Side-chain swaps in a minibinder against a YpoC-like protein

Target, a YpoC-like domain-containing protein from Bacillaceae (possibly one domain of it): MSKYDVLKFCYDKLKLDEIKVWDVRLLEEGFPYDELGYGYEPWRNFASIQAELWREWAAIAELAEEKLANRQTKELKQDMQKGIILFLSILFWSNKKSVQLDNLLGEIQSLAHKPVNADERIGYILNRPNTYPAYMQLKSLMEEQKKMVAKLIALKKL

Starting binder, 84 residues: GITRTIYEAFRDLPEDDQEDMLDFFRWASRVEAGYSERQADEAAEALRRGDLPRLAEFLGGFSEAFVQSFAQQLVFLRAMWAAA

Predicted complex (target, then binder):
């Protein structure tokens, strides 16, 4: 089963008629706001929630780096899943778009505000997610997008 | 220099970590350095066998930032193994 199939299965199990409330914990296993497309729309309110998303990444990264320091690379699966979901949410929402999983790499390539080679780097991560280089790529992508978001906010474009 | 640092840190890794870093280096050779698939395979092989002159030539196709980051990743992994 591909990672896309797993994410789709998880969304199909969520019985979300309407999500009007922001709660970052709903991002742990999927893209519930983006799948429904109505209710609370984080892509229209990104500046108000972005600090919370960076704190969530810091928590994920702390756990992942602890596991790496203990040579528990095979234990990274859930951290990488949470981190990938979080990064894709940040990436698309900071471009004022909901997450687009169909043709994901093509959609990333078309985004105006993204890390260099973001589509290829995400492709690398998704193909080999439980490795030290995959974690380091995800960390770099997060840092680069954080700087991009800070610039966009300073320029009043978010 | 940096080429020797990269090889020596890589050499000291367990086989599984070596293969992960070779796979990453092959991918980066294509994406970051713009090398052909054949050139990326040769770059990875130069790292694997410790062909420092050839490795240095391939590293020249990358940005300084990439080369420093790659060296730091290898040194970090080696340091984690040494601490065990």

The site is a mostly helical patch of the target, and the binder meets it with helices 2 and 5. On helix 2, binder D20 rests against target T131, M21 against target P133, and D23 forms a salt bridge with target R128. Further along, binder F24 and W27 cover target E120, R121, Y124, P133 and Q137 between them, and V31 reaches target N117 and E120. On helix 5, binder Q73, F76 and L77 gather around target Y132, with Q73 also touching target M136. Binder M80 and W81 lie by target A69 and the loop residue R71.

All structures and binding outcomes here come from computation, and none has been measured. Each round makes a swap in the baseline, the best design so far, and is compared with it.

Round 1. F24L sends computed binding sharply down. In the baseline, the binder's phenylalanine lies against target Y124, P133 and Q137. With leucine the model cannot place the binder reliably, so there are no new contacts to read. Leucine is still hydrophobic, but it is smaller and has no flat face, which suggests that the tyrosine and proline here are better matched by a ring. F24 stays.

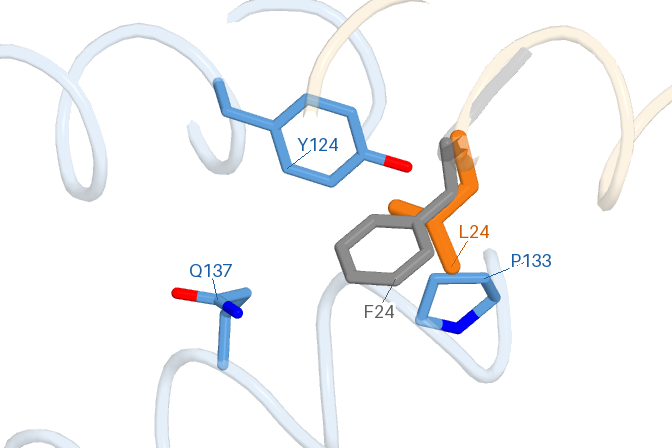
F24L laid onto the baseline pose near target Y124, P133 and Q137, with the old side chain gray, the new one orange and target residues blue. Each close-up shows one of several predicted models, with close polar atoms joined by dashes; some don't hold up in repeat predictions, and the text doesn't count them.

Round 2. With L77F, computed binding holds about level. The phenylalanine leans on target Y132 as the leucine does, and the position gains a backbone hydrogen bond with it. Elsewhere, binder D20 reaches target P133, E32 hydrogen-bonds to target N117, and Q73 trades its packing against Y132 for a backbone hydrogen bond. Binder F76 loses Y132, and W27 loses target Q137. The gains and losses may simply cancel, and the baseline keeps L77.

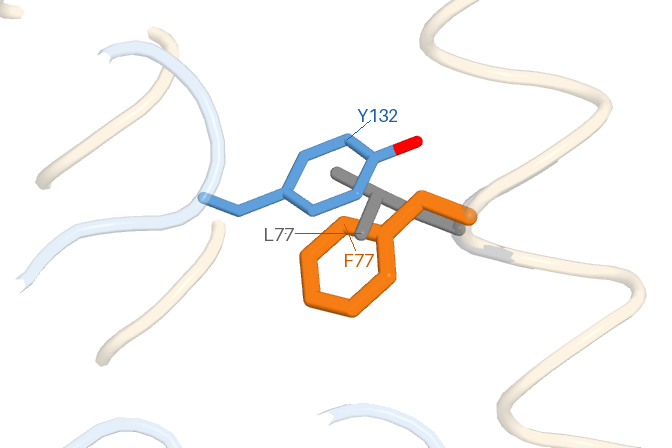
L77F beside target Y132, with the old binder laid onto the new pose.

Round 3. Computed binding goes down with F24M, a plain drop though a smaller one than with leucine. The phenylalanine's contacts with target Y124, P133 and Q137 give way to an uncertain placement. Methionine is long and flexible and may imitate a little more of the ring's reach, but it offers no rigid aromatic surface. The swap is dropped.

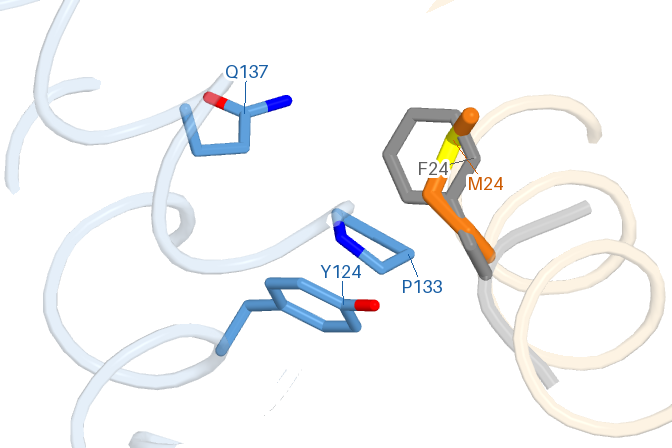
F24M with target Y124, P133 and Q137.

Round 4. Q73F takes computed binding far down. The binder's glutamine fits against target Y132 and M136, and the variant has no dependable bound structure. An aromatic and a methionine might seem good neighbours for phenylalanine, but the space may suit only a slim side chain, or one with a polar tip. Q73 remains.

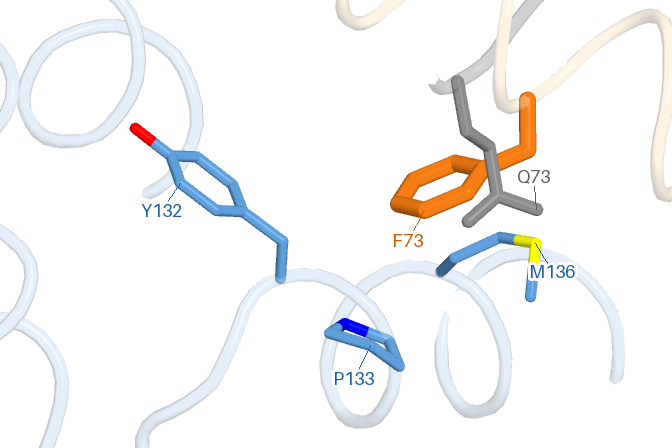
Q73F next to target Y132, P133 and M136.

Round 5. After L77W, computed binding goes down. Leucine sits against target Y132, while the tryptophan variant cannot be positioned with confidence. Since phenylalanine is tolerated here, a ring as such is unlikely to be the trouble. More probably the larger indole outgrows the room available, and the baseline is unchanged.

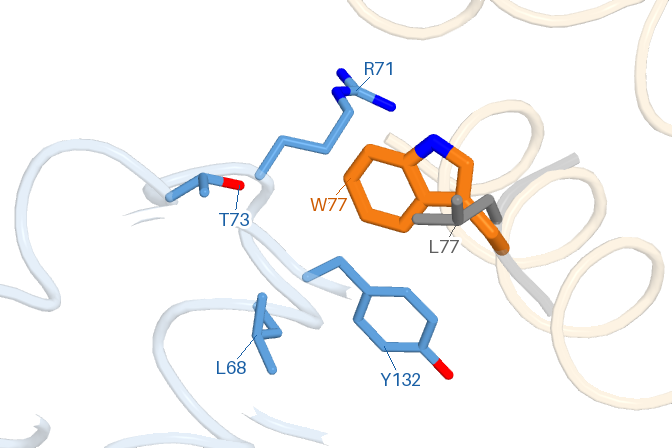
L77W laid onto the baseline pose, with target L68, R71, T73 and Y132.

Round 6. F24E brings computed binding steeply down. No trustworthy arrangement replaces the ring's contacts with target Y124, P133 and Q137. Glutamate removes the aromatic surface and would put a charge against a largely nonpolar patch, where shedding water is costly. Together with leucine and methionine, it points to a need for the ring, so F24 is kept.

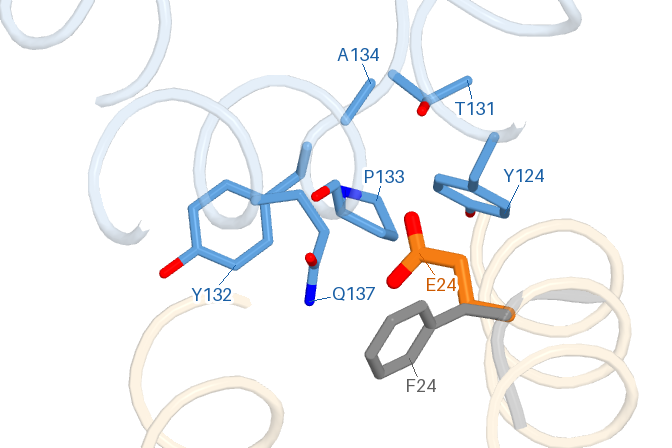
F24E laid onto the baseline pose among target Y124, T131, Y132, P133, A134 and Q137.

Round 7. The swap is L77I, and computed binding goes down. Leucine's contact with target Y132 has no reliable counterpart in the variant. The two side chains are the same size, so shape is the likely cause: isoleucine branches right next to the backbone, whereas leucine and phenylalanine branch one carbon further out. L77 stays.

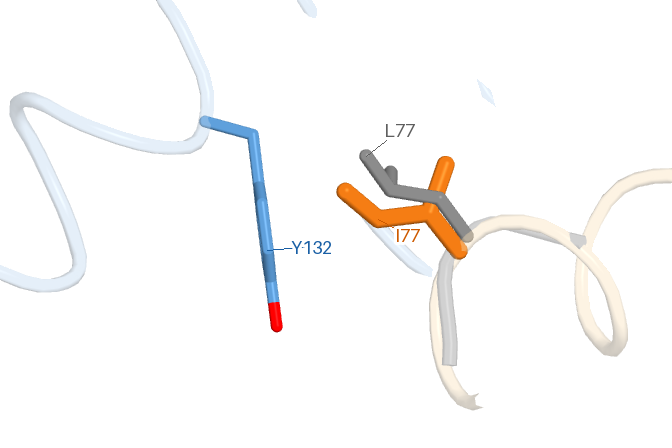
L77I laid onto the baseline pose beside target Y132.

Round 8. For W27Q, computed binding goes down by a wide margin. The binder's tryptophan spreads across target E120, R121, Y124 and Q137, and without it the model settles on no clear placement. Glutamine could in principle hydrogen-bond to these polar residues. What they seem to need instead is a broad plate against the tyrosine ring and the carbon stems of the longer side chains, and W27 is retained.

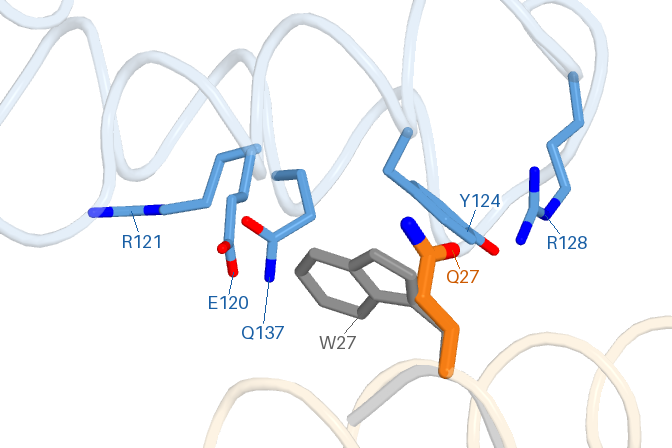
W27Q laid onto the baseline pose, with target E120, R121, Y124, R128 and Q137.

Round 9. Q73I drives computed binding far down. As with phenylalanine, the glutamine's fit against target Y132 and M136 is replaced by an unresolved binding mode. Both substitutes are nonpolar and wider near the backbone than glutamine, so these results cannot separate crowding from loss of the amide. The baseline keeps Q73.

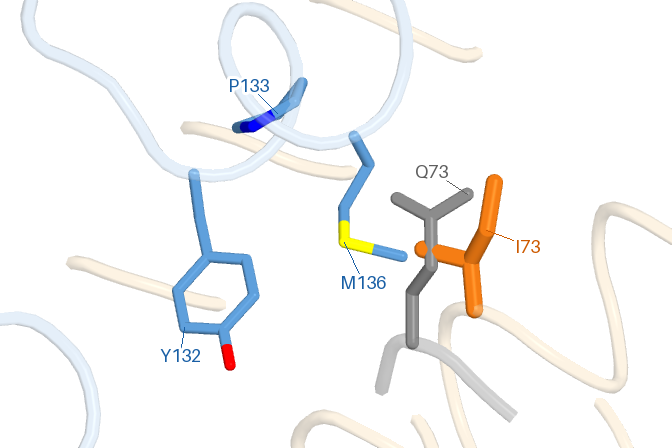
Q73I with target Y132, P133 and M136.

Round 10. M80E sends computed binding sharply up. Methionine touches target A69 and has a backbone hydrogen bond with target R71. Glutamate keeps both and adds a salt bridge to R71, while binder A84 also comes to rest against that arginine. The likely benefit is an acid beside an exposed positive charge, on a side chain still long enough to reach A69. This variant becomes the baseline.

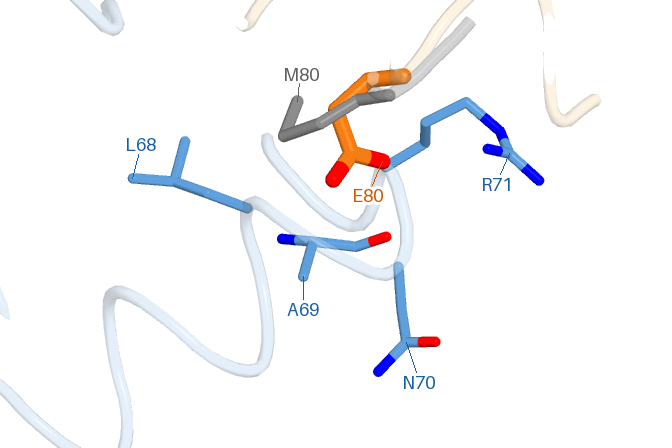
M80E facing target L68, A69, N70 and R71.

Round 11. With Q73N, computed binding goes down. Asparagine still touches target Y132 and M136, as glutamine does. Binder D20 gains target P133, and W27 loses target Q137. Keeping the amide preserves a defined interface, unlike the nonpolar swaps, but a side chain one carbon shorter may seat the binder a little differently. The baseline stays with Q73 and E80.

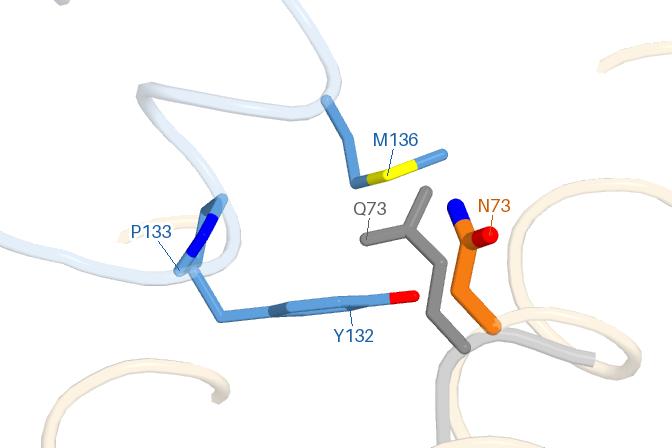
Q73N against target Y132, P133 and M136.

Round 12. Computed binding goes strongly up with E32Y. The binder's glutamate has no lasting contact with the target, whereas tyrosine hydrogen-bonds to target R121 and Q137. Its rigid ring presumably holds the hydroxyl out far enough to meet residues that binder W27 already lies against. Y32 joins E80 in the new baseline.

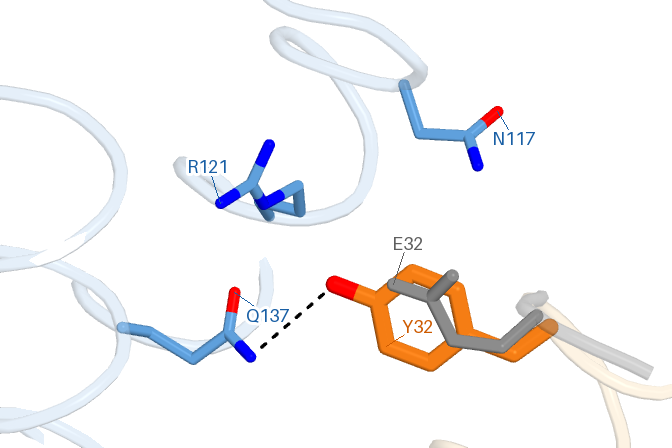
E32Y near target N117, R121 and Q137.

Round 13. Y32S pulls computed binding far down. The hydrogen bonds to target R121 and Q137 disappear, and serine finds no stable contact in their place. Serine also carries a hydroxyl, so the group alone is evidently not enough; it probably needs the tyrosine's reach, and perhaps the ring itself. Y32 is kept.

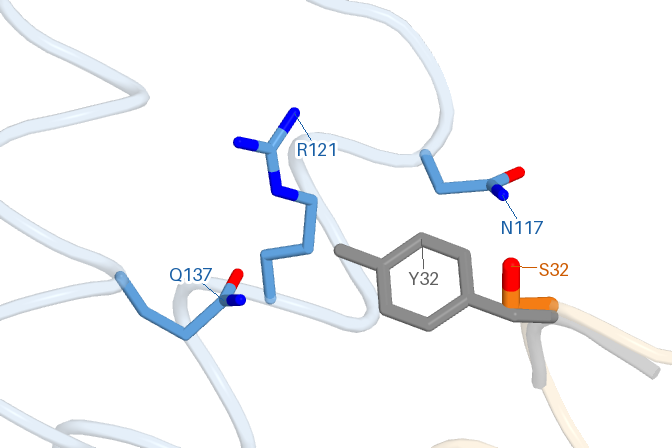
Y32S with target N117, R121 and Q137.

Round 14. W81Y leaves computed binding essentially unchanged. In the current baseline the tryptophan only grazes target R71, and tyrosine settles against it more fully. That closer contact brings no clear predicted benefit, which suggests a peripheral position where either ring will do. W81 remains.

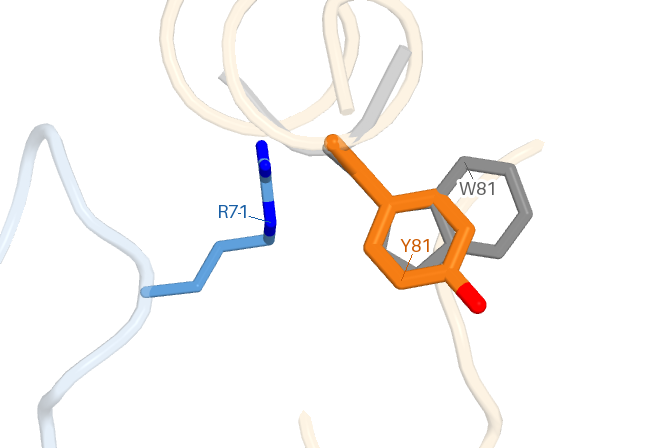
W81Y beside target R71.

Round 15. On E80L, computed binding goes steeply down. In this baseline, glutamate lies against target A69 and R71, although the salt bridge of round 10 is no longer a steady feature. Leucine keeps A69 and makes a backbone hydrogen bond with R71, but it does not lie against the arginine, and binder A84 loses that contact too. Both methionine and leucine trail glutamate here, so negative charge near R71 remains the likeliest explanation. E80 stays.

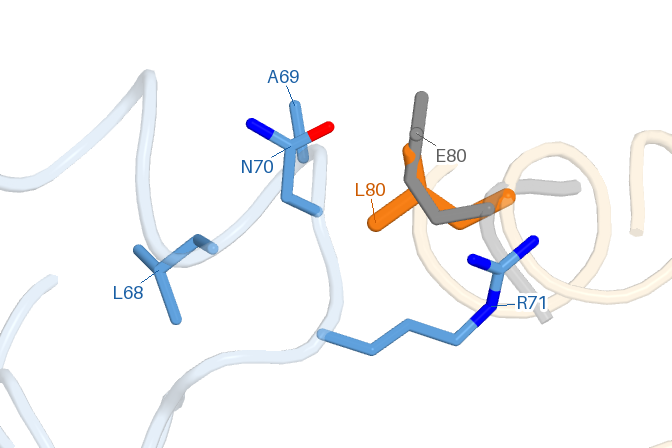
E80L facing target L68, A69, N70 and R71.

Round 16. V67I moves computed binding neither up nor down to any clear degree. Neither valine nor isoleucine makes a consistent contact with the target from this part of helix 5. An extra methyl group away from the interface would be expected to matter little, and the baseline keeps V67.

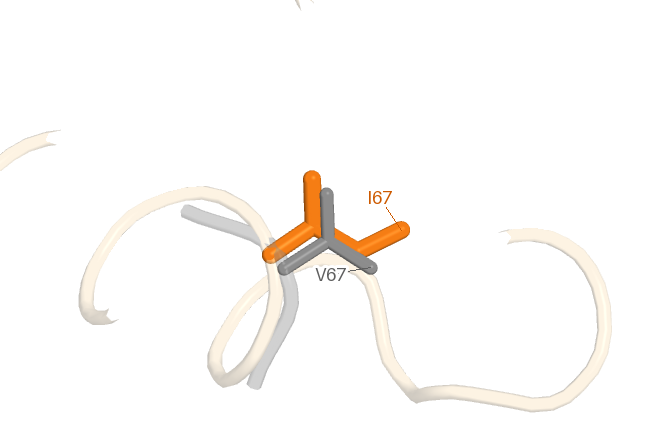
V67I, with no target residue close enough to be drawn.

Round 17. F76K takes computed binding sharply down. The binder's phenylalanine nestles against target L68 and Y132, and with lysine the complex cannot be modelled with confidence. A flexible, charged side chain is probably a poor replacement for a ring between these hydrophobic neighbours. The swap is not carried forward.

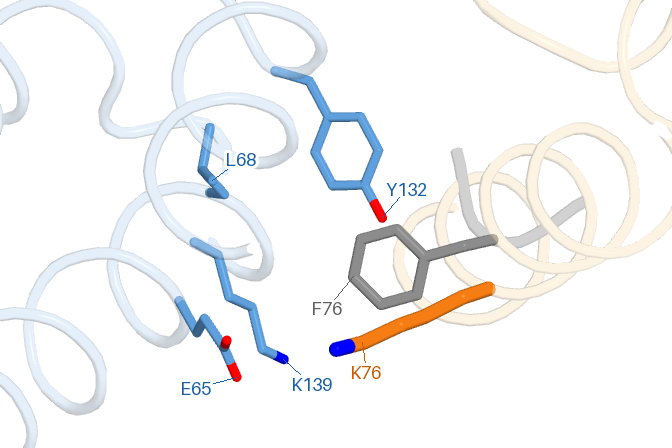
F76K among target E65, L68, Y132 and K139.

The best design overall is the baseline from round 12, carrying E32Y/M80E. Its computed binding is far above that of the starting binder, and its interface is predicted with confidence.

Final binder: GITRTIYEAFRDLPEDDQEDMLDFFRWASRVYAGYSERQADEAAEALRRGDLPRLAEFLGGFSEAFVQSFAQQLVFLRAEWAAA

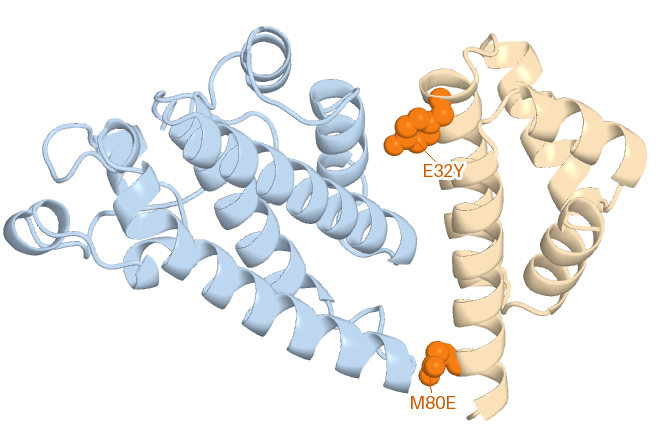
The whole final complex, with the target pale blue, the binder pale orange and the side chains changed by E32Y/M80E as orange spheres.

For this target, the predictions favor an aromatic core with well-placed polar groups at its edges. On binder helix 2, that means phenylalanine at 24 against target Y124, P133 and Q137, tryptophan at 27 across target E120, R121, Y124 and Q137, and tyrosine at 32 to hydrogen-bond with target R121 and Q137. On helix 5, they favor glutamine at 73, phenylalanine at 76 and leucine or phenylalanine at 77 around target Y132, with glutamate at 80 beside target R71. Binder positions 67 and 81 tolerate the conservative swaps tried. Binder D20, M21, D23, V31 and A84 also touch the target but are untested.

The predictions argue against replacing the rings at binder positions 24, 27 and 76 with the non-aromatic side chains tried, and especially against charge at 24 or 76. They also disfavor a shorter or bulky nonpolar residue at 73, an oversized or beta-branched one at 77, a side chain at 32 that cannot reach the target, and a nonpolar one at 80.